# Editing a nanobody against an IclR-type helix-turn-helix protein

The target is an HTH iclR-type domain-containing protein from a Candidatus Aenigmatarchaeota archaeon, possibly one domain of it: MEKSKRPSFYKNTSENVLKIFDVLKKARDEDGSYLTVSEISRRSGLHRWTVSRTIDMYMSQFLDVVMPEELEHVGVKIKLVRLSDPGIKKDAVLRSIRIKI

The starting binder is a nanobody: QVQLQESGGGLVQAGGSLRLSCATSTHDLSRYIFAWFRQAPGKEREFVAVLGPSGTDTDYANSVKNRFTISRDNAKNTVYLQMNSLKPEDTAVYYCAAIRIESRRNPSPTSLNWGQGTQVTVSS

This is the structural model for those sequences.
């Protein structure tokens, strides 16, 4: 969409991606733990909706995303997220954003 | 495979409180999602509460929200369910359950690992 090409929209999206990436990278390097969207929100300072949308639209190719089936069956929707490869660099993620915009 | 043992159930008057404990065999609670479920006679197993790996991500069934609190103590390797303002409809066997969060890339299905349950009876 033409609105997504404005400099302020690209800059805000890139800032959100980098904040989320830094949280996920630190967790991946420390012990490889998955994080919930709520925990990413808490650590990044971003609202949960922003975290979920940013992950889904711009970062999914770099992430492992898990929803435990038995919890989903009882209406508990917990999305667990981590970087799929601890070697992923933020530059690769940023390049991916430019293609989509 | 984590071992789970519930305790703290019993008979309590309506309006009273109980704290359930789930002793675990793990030294690293942050590797798990923990949950409490309950089952009343003749009814299906019902979700009660869930605690994410950080120890701060929680969610609750609407029927218990603001009355029950899930928590953990990492030093004691124990998960808790604090139950306040108990009602007769809270009467059930309560089960602690856990799912291990694998740090590897294997996409194996995850399933809940269950404790044996503890009875809570709330009299009116």

Residues are numbered sequentially along each chain, not by an antibody scheme. At the start, binder I33, F37, F47, V50, I99 and I101 cover a largely nonpolar surface formed by target Y34, P68, L71, V74, V76, I78 and L80. Binder T56 and D57 hydrogen-bond to target E39 and T36, respectively, and binder L112 meets target E70.

All structures and outcomes here are computed predictions, not laboratory measurements. Each trial edits the current lead, initially the starting binder, and is judged against it.

## Trial 1: I33Y+R104V

I33, in CDR1, rests against target L71 and L80, while R104, in CDR3, has no regular partner. What happens with tyrosine and valine in their places?

Result: The pair is predicted to impair binding greatly, and the binder has no reliable placement. Tyrosine may crowd the leucines, though R104V could also contribute.

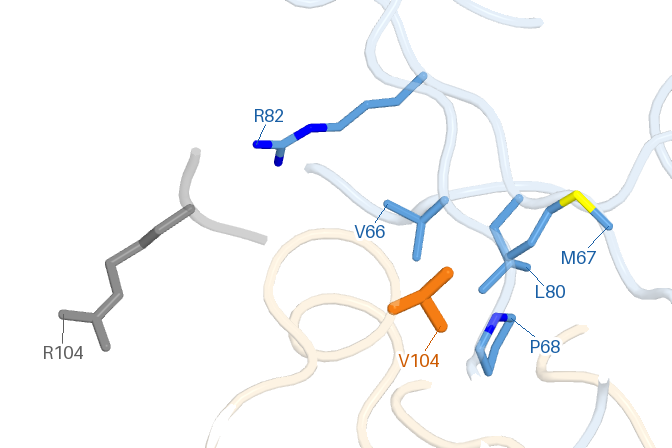
R104V, overlaid on the earlier pose, near target V66, P68 and R82, with the old side chain gray, the new one orange and target residues blue. In every panel, a dashed line is a polar contact in that particular model; only those that persist from model to model count as bonds in the text.

## Trial 2: G52M+L112I

G52, in CDR2, makes no lasting contact. L112, in CDR3, lies against target E70 and hydrogen-bonds to it through the backbone. How do methionine and isoleucine fare?

Result: These edits are predicted to improve binding, and both enter the current lead. M52 reaches target T36 and I78, plausibly filling space that glycine leaves empty. I112 still touches E70 but loses the hydrogen bond. Elsewhere, binder D57 gains a salt bridge to target R42, binder T110 bonds to E70, and binder I33 reaches target P68.

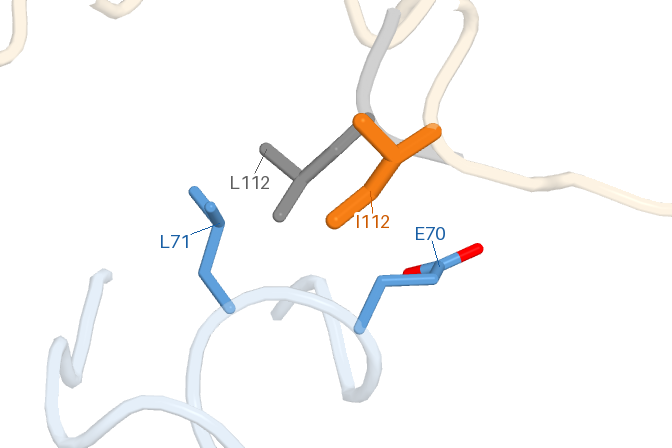
L112I beside target E70 and L71.

## Trial 3: S54Y+S111N

S54, in CDR2, hydrogen-bonds to target E39, and S111, in CDR3, grazes target E70. What do larger polar side chains do here?

Result: They are expected to hurt badly. Y54 only skims target S33 and Y34, N111 remains marginal, and binder T56 also loses its bond to E39. The ring probably cannot place its hydroxyl where serine does.

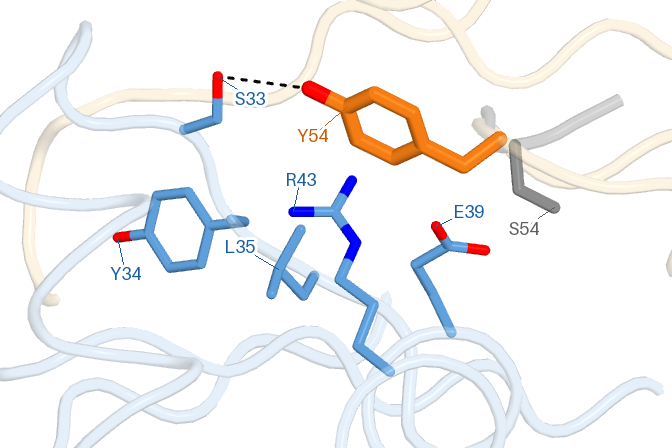
S54Y near target S33, Y34 and E39, with the old binder overlaid on the new pose.

## Trial 4: P53N+S111Y

P53, in CDR2, sits against target L80, and S111 lies at the margin near target E70. How does the interface respond to asparagine and tyrosine?

Result: The changes are predicted to impair binding severely, leaving no dependable pose. Losing proline may cost both a nonpolar contact and loop rigidity, but tyrosine's share is unknown.

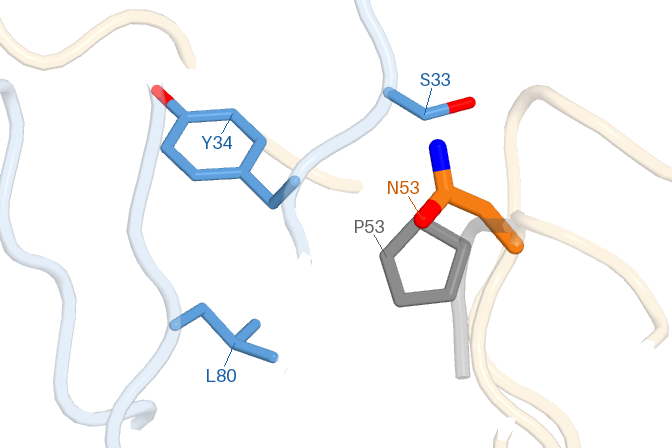
P53N near target S33, Y34 and L80.

## Trial 5: S30L+R31E

In CDR1, S30 brushes target D31 and S33, while R31 has no consistent contact. What follows from adding a leucine and reversing a charge?

Result: This combination is expected to hurt. L30 meets target D31, binder E31 finds no partner, and binder S103 now touches target D64. These contacts do not explain the decline.

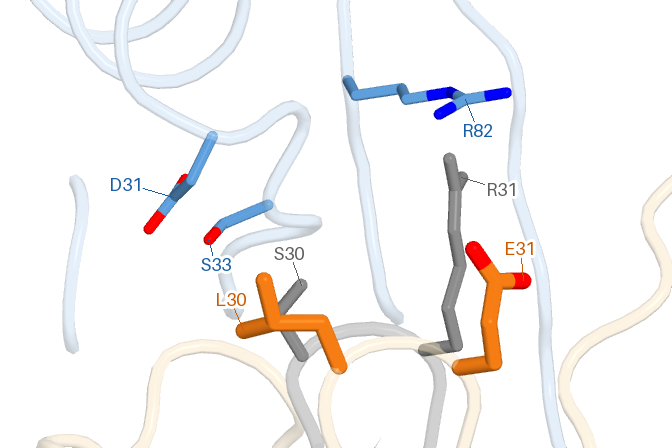
S30L+R31E near target D31, S33 and R82.

## Trial 6: M52I+T56H

M52 contacts target T36 and I78. T56, also in CDR2, hydrogen-bonds to target E39 and R43. Where do isoleucine and histidine take the design?

Result: Together they are predicted to impair binding. I52 keeps methionine's partners, but H56 merely grazes E39 and R42. Binder P53 leaves target L80, and binder D57 loses its salt bridge. The broken polar contacts are a likely cause.

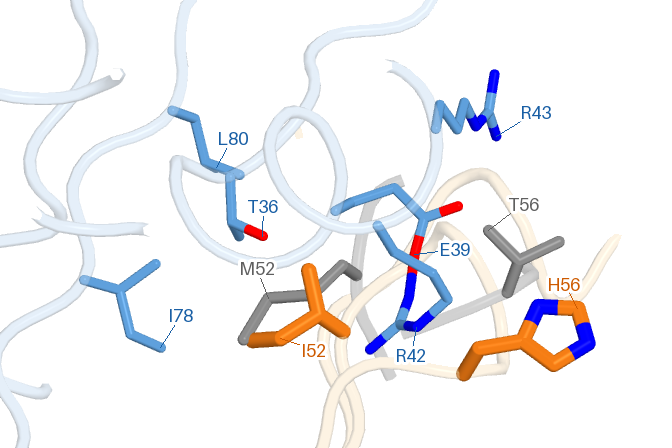
M52I+T56H among target T36, E39, R42, R43 and I78.

## Trial 7: R31D+T56R

Binder R31 has no fixed partner, and T56 bonds to both acidic E39 and basic R43 on a target helix. What is the effect of aspartate at 31 and arginine at 56?

Result: The substitutions are expected to hurt. The aspartate engages nothing, R56 lies near the like-charged R43, and binder D57 loses its packing against E39. A small neutral hydroxyl seems better suited to these mixed charges.

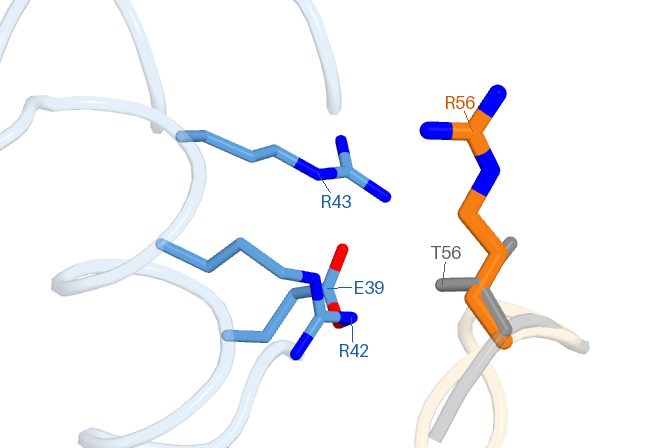
T56R beside target E39, R42 and R43.

## Trial 8: D57Y+S111V

D57, in CDR2, hydrogen-bonds to target T36 and forms a salt bridge with R42, while pressing against the like-charged E39. S111 hardly reaches target E70. What if they become tyrosine and valine?

Result: The variant is predicted to impair binding sharply, and its position becomes uncertain. Tyrosine removes the charge clash, but probably sacrifices the compact polar contacts too.

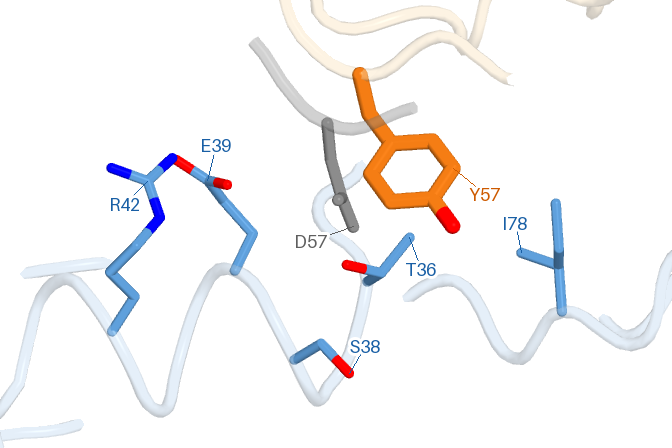
D57Y near target T36, E39 and R42.

## Trial 9: P53T+I112P

P53 contacts target L80, and I112 contacts target E70. What comes of removing a proline from CDR2 and adding one to CDR3?

Result: Doing so is expected to hurt greatly, with no trustworthy pose remaining. Proline restricts the backbone, so either edit could reshape a contacting loop.

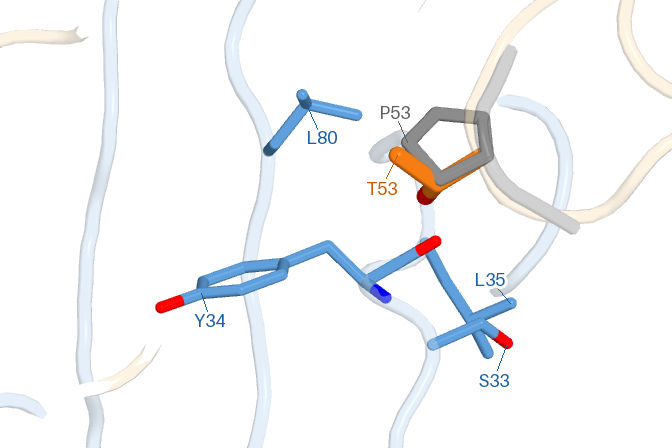
P53T, overlaid on the earlier pose, near target Y34 and L80.

## Trial 10: S30D+P53D

S30 lightly touches target D31 and S33, and P53 leans on target L80. How do two aspartates behave?

Result: They are predicted to impair binding heavily, and no clear docking emerges. One charge could be repelled by target D31, while the other would face a nonpolar leucine.

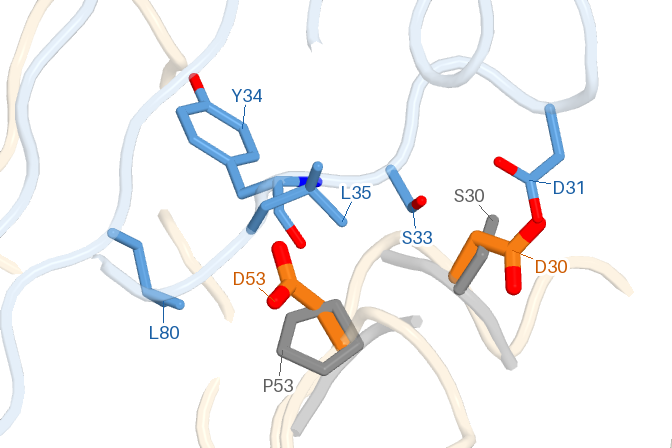
S30D+P53D, overlaid on the earlier pose, near target D31, S33 and L80.

## Trial 11: S54A+D57S

S54 bonds to target E39, while D57 engages target T36, E39 and R42. What does trimming them to alanine and serine do?

Result: The trimming is expected to hurt substantially, and the pose is no longer reliable. Alanine lacks the hydroxyl and serine cannot form a salt bridge, which likely undermines CDR2's polar attachment.

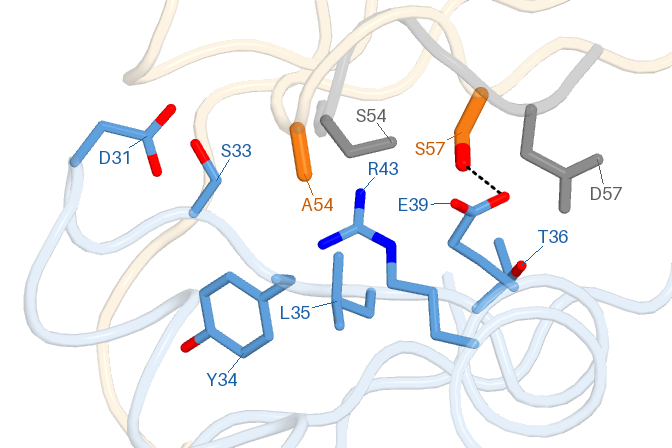
S54A+D57S near target T36, E39 and R43.

## Trial 12: M52N+S103D

M52 lies across target T36 and I78. S103, in CDR3, skims target Y34 and R82. What do asparagine and aspartate bring?

Result: The pair is predicted to impair binding markedly, without a credible placement. A short polar amide is probably a poor partner for I78, although S103D is not tested separately.

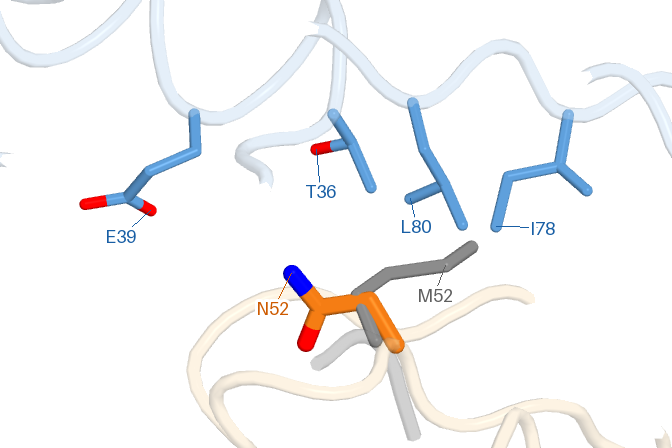
M52N near target T36, E39 and I78.

## Trial 13: I33T+I101T

I33 touches target P68, L71, I78 and L80. I101, in CDR3, touches target Y34, V66 and L80. How does threonine compare at both positions?

Result: It is expected to hurt severely, and the binder finds no settled orientation. Threonine keeps the branching but is smaller and polar, presumably a poor match for this hydrophobic surface.

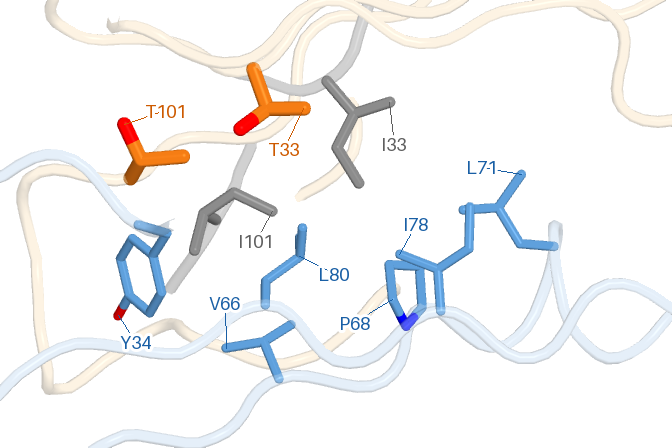
I33T+I101T among target Y34, V66, P68, L71, I78 and L80.

## Trial 14: I99L+E102V

In CDR3, I99 rests on target L71, and E102 just reaches target Y34 and V66. What changes with leucine and valine?

Result: The edits are expected to help, and both join the current lead. L99 spans target P68, E70 and L71, while V102 only brushes V66. Binder S103 gains a hydrogen bond to target D64 and binder I112 reaches L71, although binder I33 loses P68 and binder T110 loses its E70 bond. Leucine's shape may fit better, and removing a charge near V66 may also matter.

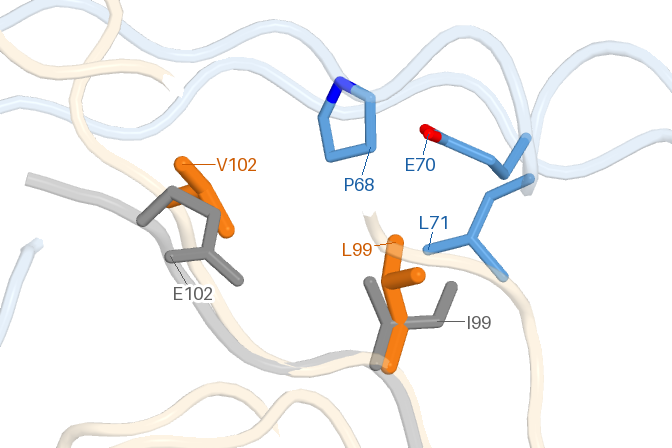
I99L+E102V, with target P68, E70 and L71.

## Trial 15: R31S+D57E

R31 remains without a steady partner, and D57 engages target T36, E39 and R42. What happens with serine at 31 and a longer acid at 57?

Result: These changes are predicted to impair binding. S31 stays unengaged. E57 keeps the T36 hydrogen bond and remains near the like-charged E39, but loses the R42 salt bridge, suggesting that length matters as well as charge.

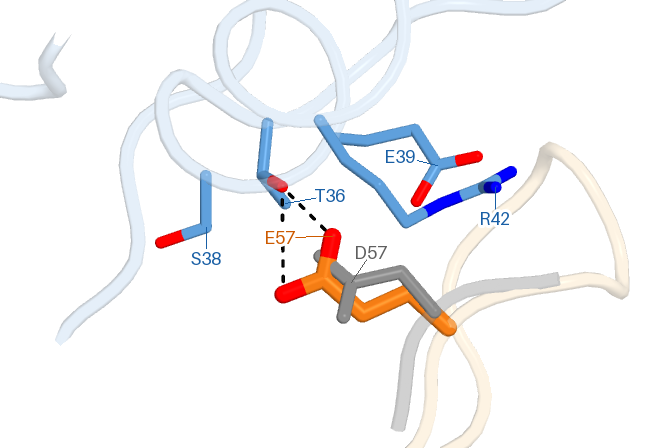
D57E beside target T36, E39 and R42.

## Trial 16: V102E+I112L

V102 grazes target V66, and I112 contacts target E70 and L71. What does restoring both starting residues do?

Result: The reversal is expected to hurt. E102 skims target Y34 and V66, and L112 keeps only L71, though binder T110 regains its E70 bond. The returning charge or the reduced packing could be responsible.

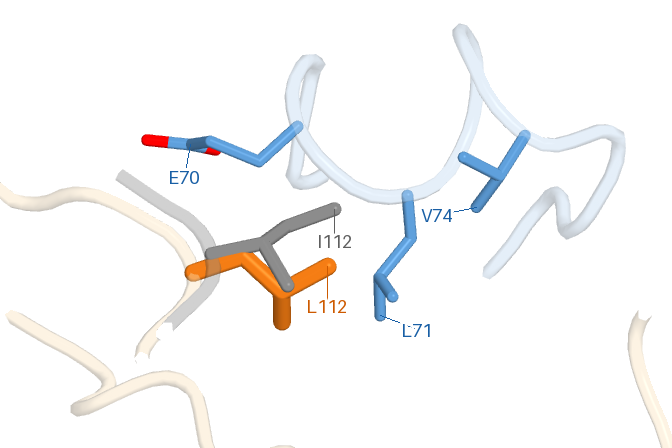
I112L near target E70, L71 and V74.

## Trial 17: I33V+S103P

I33 now contacts target L71, I78 and L80, and S103 hydrogen-bonds to target D64. How do valine and proline perform?

Result: They are predicted to improve binding, and both pass into the current lead. V33 keeps L71 and I78 but gives up L80. P103 loses the hydrogen bond and only lightly touches target Y34, D64 and R82. The contacts do not explain the gain, though proline may steady CDR3.

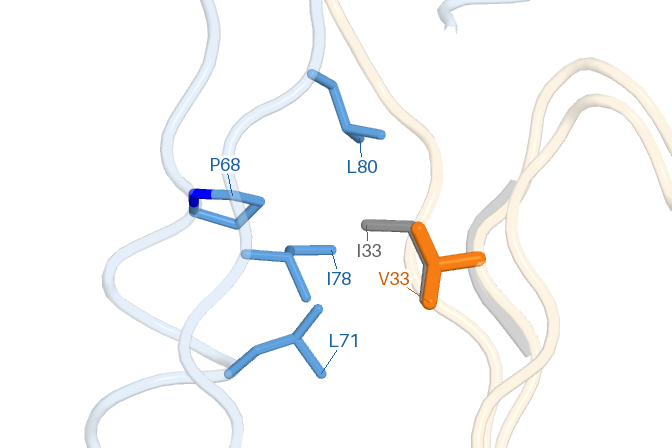
I33V among target P68, L71, I78 and L80.

## Trial 18: S111G+I112L

S111 brushes target E70, while I112 now lies against target E70, L71 and V74. What do glycine and leucine make of this edge?

Result: Predicted binding is essentially unchanged, and the current lead stays. G111 has no lasting contact, and L112 keeps L71 and V74 without E70. Leucine appears tolerable here, hinting that V102E matters more in trial 16.

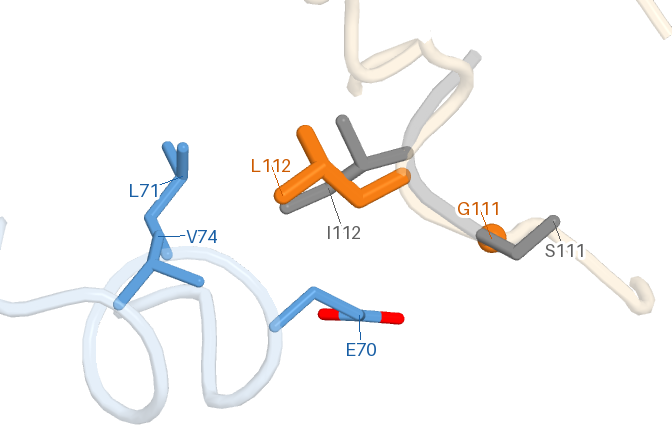
S111G+I112L near target E70, L71 and V74.

## The final design

The best design comes from trial 17 and carries I33V+G52M+I99L+E102V+S103P+L112I. It has a confidently modelled interface and is predicted to bind far better than the start.

Its sequence is: QVQLQESGGGLVQAGGSLRLSCATSTHDLSRYVFAWFRQAPGKEREFVAVLMPSGTDTDYANSVKNRFTISRDNAKNTVYLQMNSLKPEDTAVYYCAALRIVPRRNPSPTSINWGQGTQVTVSS

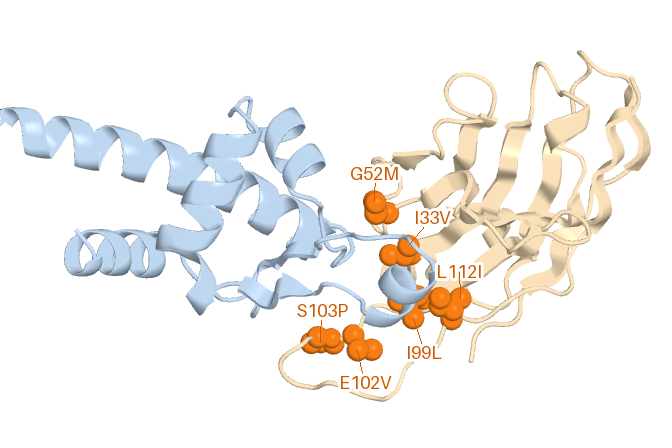
The final complex, with the target pale blue, the binder pale orange and side chains that differ from the start as orange spheres.

## What this target wants

Because edits come in pairs, preferences at single positions are inferences. The predictions favor nonpolar coverage of target V66, P68, L71, V74, V76, I78 and L80. The binder supplies it with aliphatic side chains at 33, 99, 101 and 112, methionine at 52, proline at 53, and framework F37 and F47.

At the polar edge, they favor short side chains: hydroxyls at binder 54 and 56 for target E39, with T56 also bonding to R43, and aspartate at 57 for target T36. The D57 salt bridge to R42 is absent from the final model, so it may be dispensable. Binder T110 hydrogen-bonds to target E70, and binder R104 makes a backbone bond to target D64. Valine and proline at 102 and 103 accompany predicted gains despite little direct contact.

The predictions argue against polar replacements at binder 33, 52, 53 and 101, bulky residues at 54, 56 and 57, and a positive charge beside target R43.